# Nanobody replacements against an anti-sigma B factor antagonist

The nanobody covers a largely helical face of the anti-sigma B factor antagonist from Pseudidiomarina aestuarii. Hydrophobic side chains and small serines fill the middle of this surface, with charged residues around the rim.

Target: MAATATWSPQEDATVIALSGPLDRNSVPALWQERAKWLAGEGDLTLHLADVEKVDSAGVALLIQAQKILKQQRRTLKLQQANRQLRAIVEVSGVADLLNFND

Starting nanobody: EVQLQESGGGLVQAGGSLRLSCAASGSILSINSVGWYRQAPGKQREVVAVILTSGSTRYVDSVKGRFTISRDNAKNTVYLQMNSLKPEDTAVYYCNVLRFSIFAPDEWGKGTLVTVSS

Computed backbone of the complex, before any changes:
Amino acid sequence: MAATATWSPQEDATVIALSGPLDRNSVPALWQERAKWLAGEGDLTLHLADVEKVDSAGVALLIQAQKILKQQRRTLKLQQANRQLRAIVEVSGVADLLNFND
Amino acid sequence: EVQLQESGGGLVQAGGSLRLSCAASGSILSINSVGWYRQAPGKQREVVAVILTSGSTRYVDSVKGRFTISRDNAKNTVYLQMNSLKPEDTAVYYCNVLRFSIFAPDEWGKGTLVTVSS
């Protein structure tokens, strides 16, 4: 498994793919680059198909990204979230804070 | 810093029961939402049950009706009662707090192995 999380622009300029783990070890570095992967105007889609392991730090990153975009009157959409991410969000009672848009 | 200690695992026949315990120093388990997680060989760690600070409990579908999470604040301990165990429940089980913090370090304990034989 990859030890670092990465992000990459997609053909659709409104879509950023995240890859690798979204956990306590990888999330701080990805968060430090948030100005880059949250850049732009309008709604942003995070494509999560290549995200591996997820813990509560990964969920926190998504919630904070959503807060930033909301302050800019933008919507964060999440695509292809794996089962681990969906389970943490559901059992933690924070599902209403995120927009799963497959 | 804080160490979480899981115990109560073992070998059990399908259909059997086990009760896992999660202990920590201080009041960390009584003032936070706490989750039980499991990691089967070759798979990623996944949450199975959570007890919120409100006392509300939530479960993933695969364990609903079979597992019960509970908290004893006087003992600073969280439990996972596992009934009607299946071979697919075989995993190392971990407890941890749910803090939803980008920067707060969460350290995992060693876990406790549960093996369910068919």

Structures and outcomes alike are computed, so every binding label rests on a predicted interface and none on measurement. Numbering is sequential along each chain, without antibody conventions. Each candidate is made from, and compared with, the best design so far, called the template.

## L29F+F100L

The binder's L29, in CDR1, has no stable contact, while F100 in CDR3 lies against target S56, V59 and S92. The pair is computed to be strongly favorable and becomes the template. F29 stays off the target and L100 keeps the same partners, while binder R58 adds target G93 and binder P105 meets target R24. Leucine may fit more comfortably, though this candidate cannot separate the two replacements.

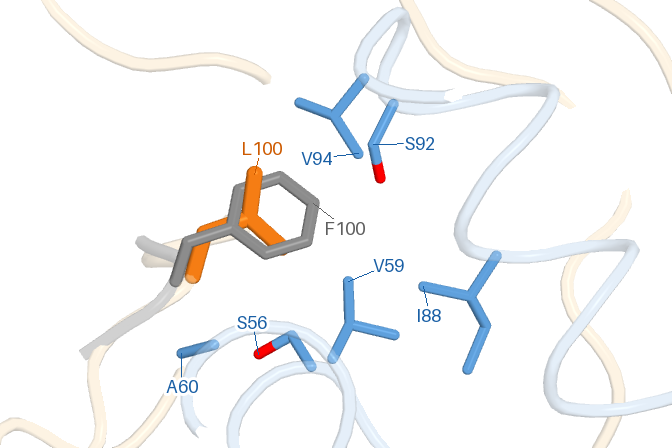
F100L, with the old side chain gray, the new one orange, and target S56, V59, S92 and neighbors blue. These views use one predicted model apiece and draw its polar contacts as dashes; the description keeps to bonds found in a majority of the models.

## F103P

F103 in CDR3 rests on target P28 and W31. Proline here is predicted to be strongly deleterious. It holds neither contact, and the salt bridge from binder E46 to target R83 also goes. Proline probably lacks the reach to cover this hydrophobic patch, and may distort the loop.

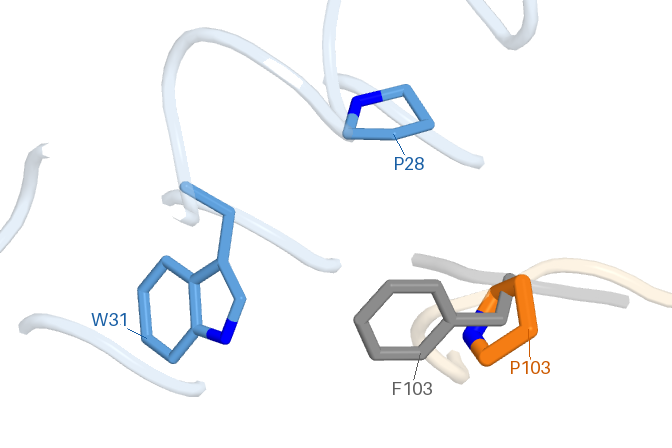
F103P with target P28 and W31.

## I102P

The binder's I102 sits among target V27, W31, A60, L61 and Q64. Its replacement is computed to be highly unfavorable, and the complex can no longer be modelled with confidence. Proline likely underfills this mostly nonpolar pocket while constraining the CDR3 backbone.

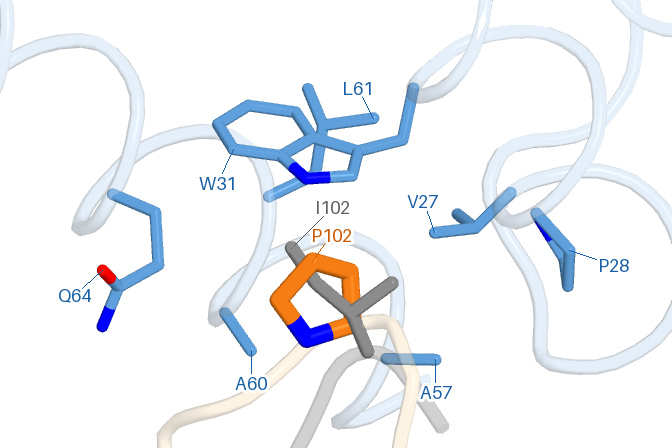
I102P among target V27, W31, A60, L61 and Q64.

## L100H

Histidine replaces the leucine that touches target S56, V59 and S92. The change is predicted to be severely deleterious, leaving no reliable binding arrangement. A flat, polar ring is plausibly a poor match for the surface around V59.

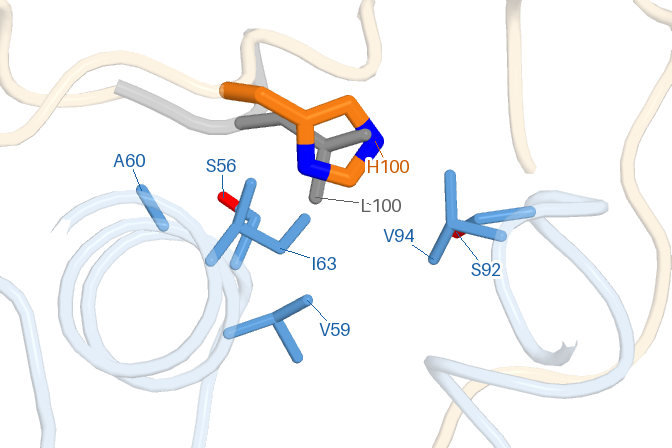
L100H near target S56, V59 and S92.

## F103L+P105R

In CDR3, F103 covers target P28 and W31, and P105 leans on target R24. Together the replacements are computed to be unfavorable. L103 finds no lasting partner and R105 only grazes R24. Lost aromatic packing and repulsion between arginines could both contribute.

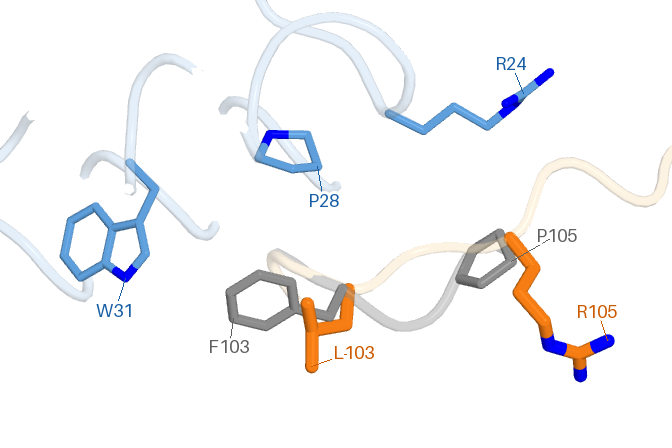
F103L+P105R with target R24, P28 and W31.

## Y59I+D106S

Y59 in CDR2 just brushes target V91, and D106 in CDR3 hydrogen-bonds to target S56. This candidate is predicted to be deleterious. I59 remains marginal, while S106 makes a backbone hydrogen bond to target R24 instead. Removing a negative charge near that arginine may matter, but either replacement could be responsible.

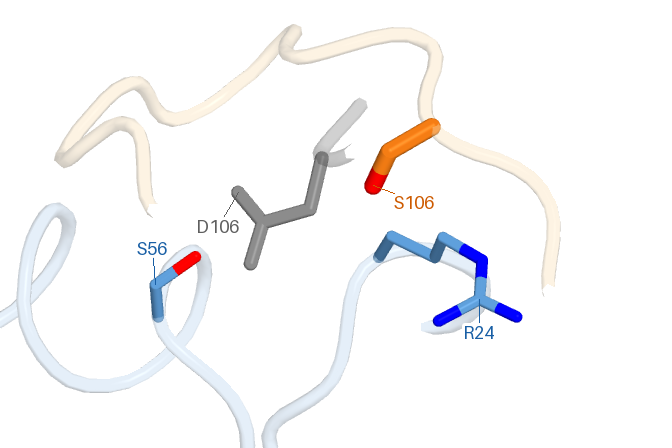
D106S with target R24 and S56.

## R58K

R58 in CDR2 hydrogen-bonds to the backbone of target E90 and lies across V91 and G93. Although it conserves charge, lysine is computed to be strongly unfavorable. Only the V91 contact survives, and binder E46 loses its salt bridge. The reach and hydrogen-bonding geometry of the guanidinium group seem to matter more than charge alone.

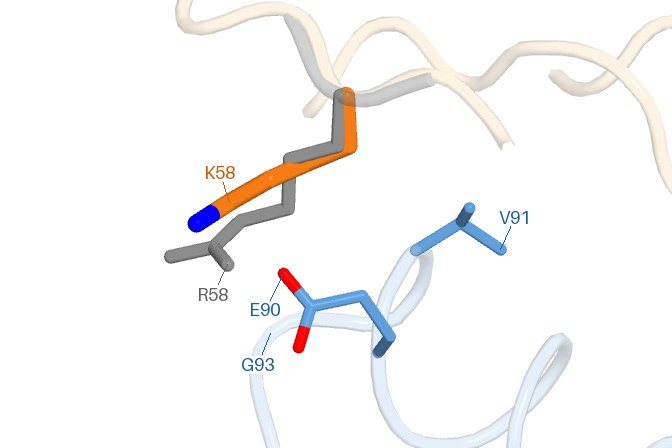
R58K beside target E90, V91 and G93.

## R99S+L100T

The binder's R99 scarcely reaches target S56, while L100 contacts S56, V59 and S92. Shortening both is predicted to be highly deleterious, and no trustworthy complex emerges. Two small polar residues probably leave too little packing surface, though their separate effects are unknown.

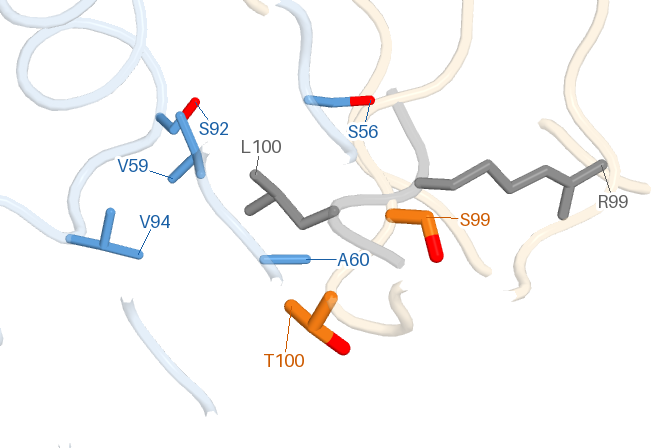
R99S+L100T near target S56, V59 and S92.

## I31T

I31 in CDR1 makes no persistent contact with the target. Threonine is predicted to be neutral, so the template stays. T31 is also off the interface, which likely explains the tolerance. Binder L100 trades target S92 for V94, binder D106 loses its bond to S56, and contacts around target R24 rearrange, suggesting that these details can vary at little net cost.

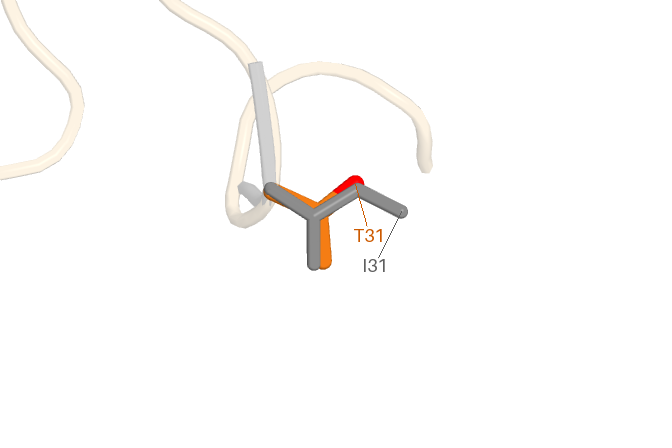
I31T, with no target residue close enough to be drawn.

## L100I+F103L

L100 lies on target S56, V59 and S92, and F103 on target P28 and W31. Both replacements stay hydrophobic, and the combination is computed to be very unfavorable. I100 touches S56 and A60, leaving V59 and S92, and L103 again has no stable contact. Shape appears to count as well as hydrophobicity, although neither replacement is tested alone.

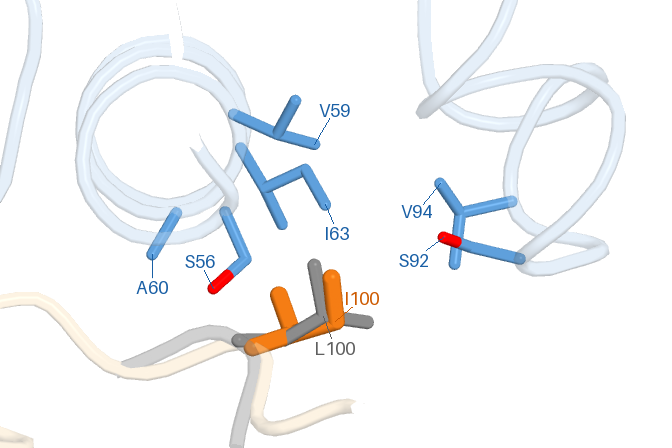
L100I with target S56, V59, A60 and S92.

## L52F

L52 in CDR2 rests against target S92. Phenylalanine is predicted to be strongly deleterious, and the nanobody's placement becomes uncertain. The larger ring may not fit so close to the target backbone.

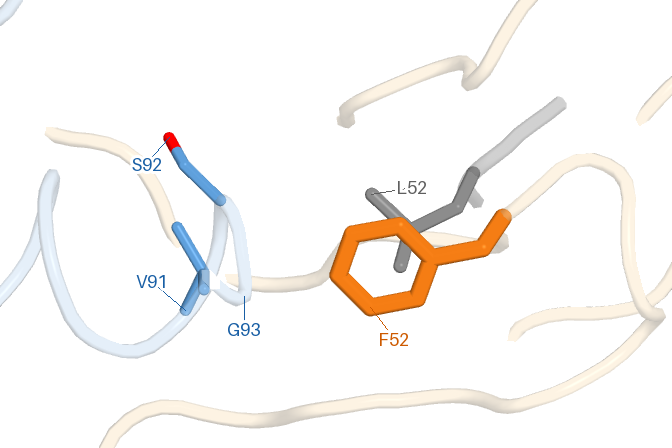
L52F beside target V91, S92 and G93.

## I102L+D106T

The binder's I102 fills the pocket of target V27, W31, A60, L61 and Q64, and D106 bonds to target S56. The pair is computed to be highly unfavorable. L102 stays in the pocket but loses Q64, and T106 bonds through its backbone to target R24. Altered branching and the lost carboxylate are both possible causes.

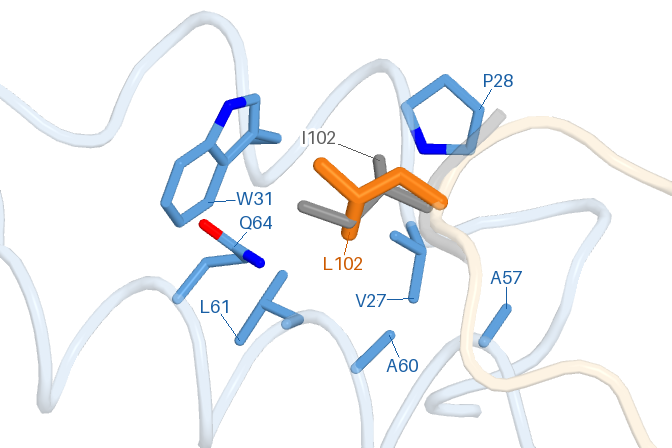
I102L among target V27, W31, A60, L61 and Q64.

## L100F

This candidate restores phenylalanine where leucine meets target S56, V59 and S92, while keeping binder F29. The reversal is predicted to be strongly deleterious. F100 has the same partners, but binder P105 leaves target R24 and binder D106 loses its bond to S56, so the ring may reposition the loop. This points to F100L as the source of the earlier gain, with no demonstrated benefit from L29F.

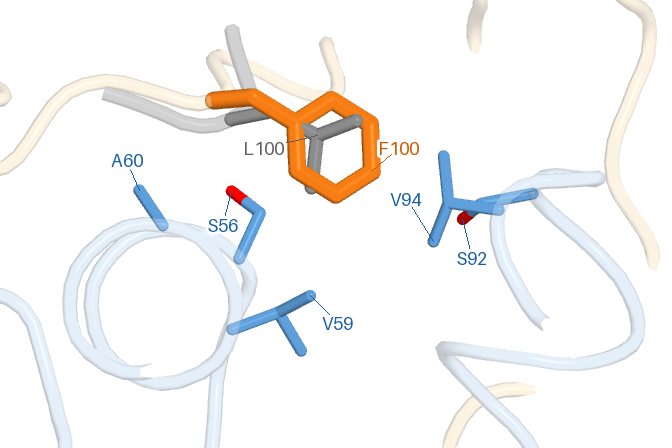
L100F against target S56, V59 and S92.

## L52H+R58F

In CDR2, L52 touches target S92, while R58 bonds to the E90 backbone and covers V91 and G93. The double replacement is computed to be unfavorable. H52 gains hydrogen bonds to the V91 and S92 backbone, and CDR3 gains backbone bonds to target R24. However, F58 merely packs against E90 and V91, and framework contacts with target R83, Q84 and A87 disappear. The nanobody seems to shift, giving up more than it gains.

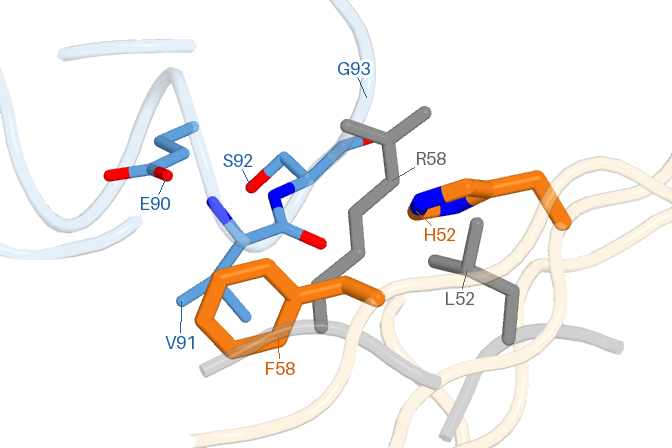
L52H+R58F along target E90, V91, S92 and G93.

## D106T

Here the binder's D106, hydrogen-bonded to target S56, is replaced alone. Threonine is predicted to be deleterious, with a backbone bond to target R24 taking the place of that contact. Since I31T loses the S56 bond harmlessly, the charge near R24 may be what counts. The heavier penalty for I102L+D106T suggests that I102L carries its own cost.

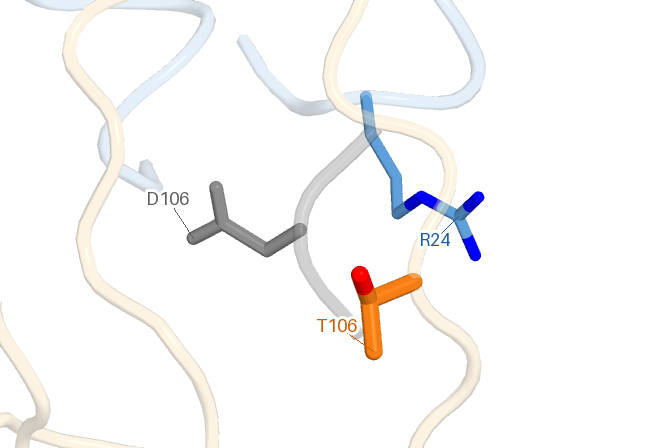
D106T near target R24, with the old binder laid onto the new pose.

## R58S

Serine replaces the arginine that spans target E90, V91 and G93, and is computed to be unfavorable. Like lysine, it retains only V91. Every replacement at this position loses the E90 backbone bond, which supports a role for it, but the contacts do not explain why serine fares less badly than lysine.

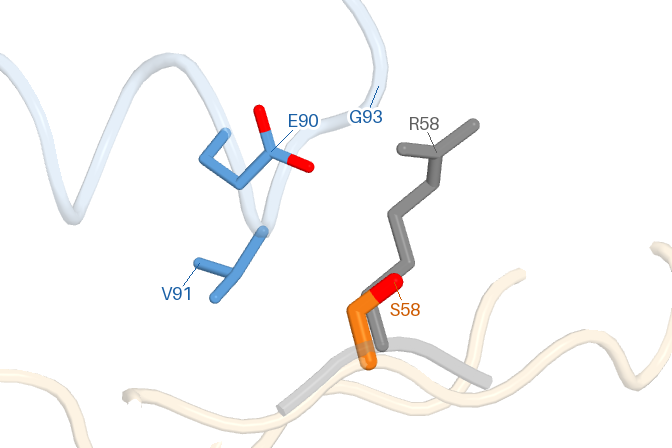
R58S beside target E90, V91 and G93.

## R99Y

R99 in CDR3 makes only glancing contact with target S56. Tyrosine is predicted to be beneficial and is carried into the template. Y99 forms a backbone hydrogen bond with S56, and binder A104, P105 and D106 all engage target R24, although binder L100 gives up S56 and S92 and binder V47 leaves A87. Tyrosine may settle the loop differently, and removing a positive charge could ease its approach to R24.

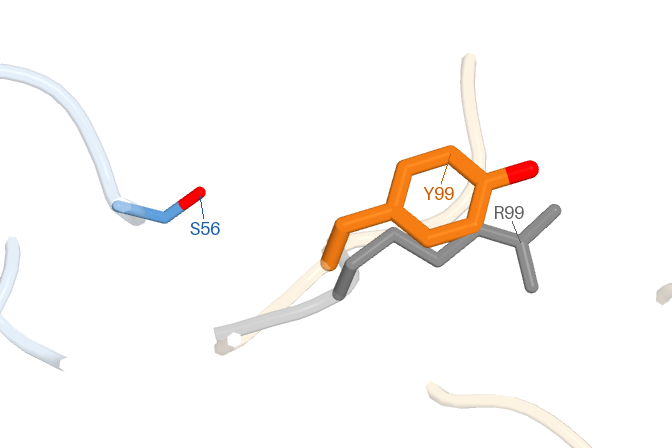
R99Y beside target S56.

## The resulting design

The best design carries L29F+R99Y+F100L. Its interface is confidently modelled, and it is predicted to bind far better than the starting nanobody.

Final sequence: EVQLQESGGGLVQAGGSLRLSCAASGSIFSINSVGWYRQAPGKQREVVAVILTSGSTRYVDSVKGRFTISRDNAKNTVYLQMNSLKPEDTAVYYCNVLYLSIFAPDEWGKGTLVTVSS

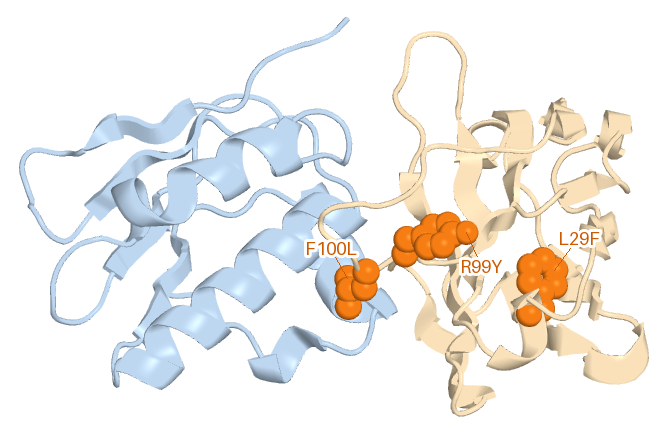
The whole final complex, with the target pale blue, the binder pale orange and side chains that differ from the start as orange spheres.

## What this target wants

The predictions favor a CDR3 with closely fitted hydrophobic side chains: isoleucine at binder position 102 in the pocket of target V27, W31, A60, L61 and Q64, phenylalanine at 103 over P28, and leucine at 100 against V59. Tyrosine is preferred to arginine at 99, beside target S56, and aspartate to threonine at 106, near target R24.

Across the site, the models favor arginine at binder position 58, bonded to the target's E90 backbone, while binder V47 and V50, never varied here, cover target V91. The CDR1 positions tried stay clear of the target and show little sign of mattering.

The predictions argue against proline at 102 or 103, phenylalanine or histidine at 100, and phenylalanine at 52. Even conservative replacements such as R58K deserve caution, because this surface appears to select for shape and hydrogen-bond geometry as well as general chemistry.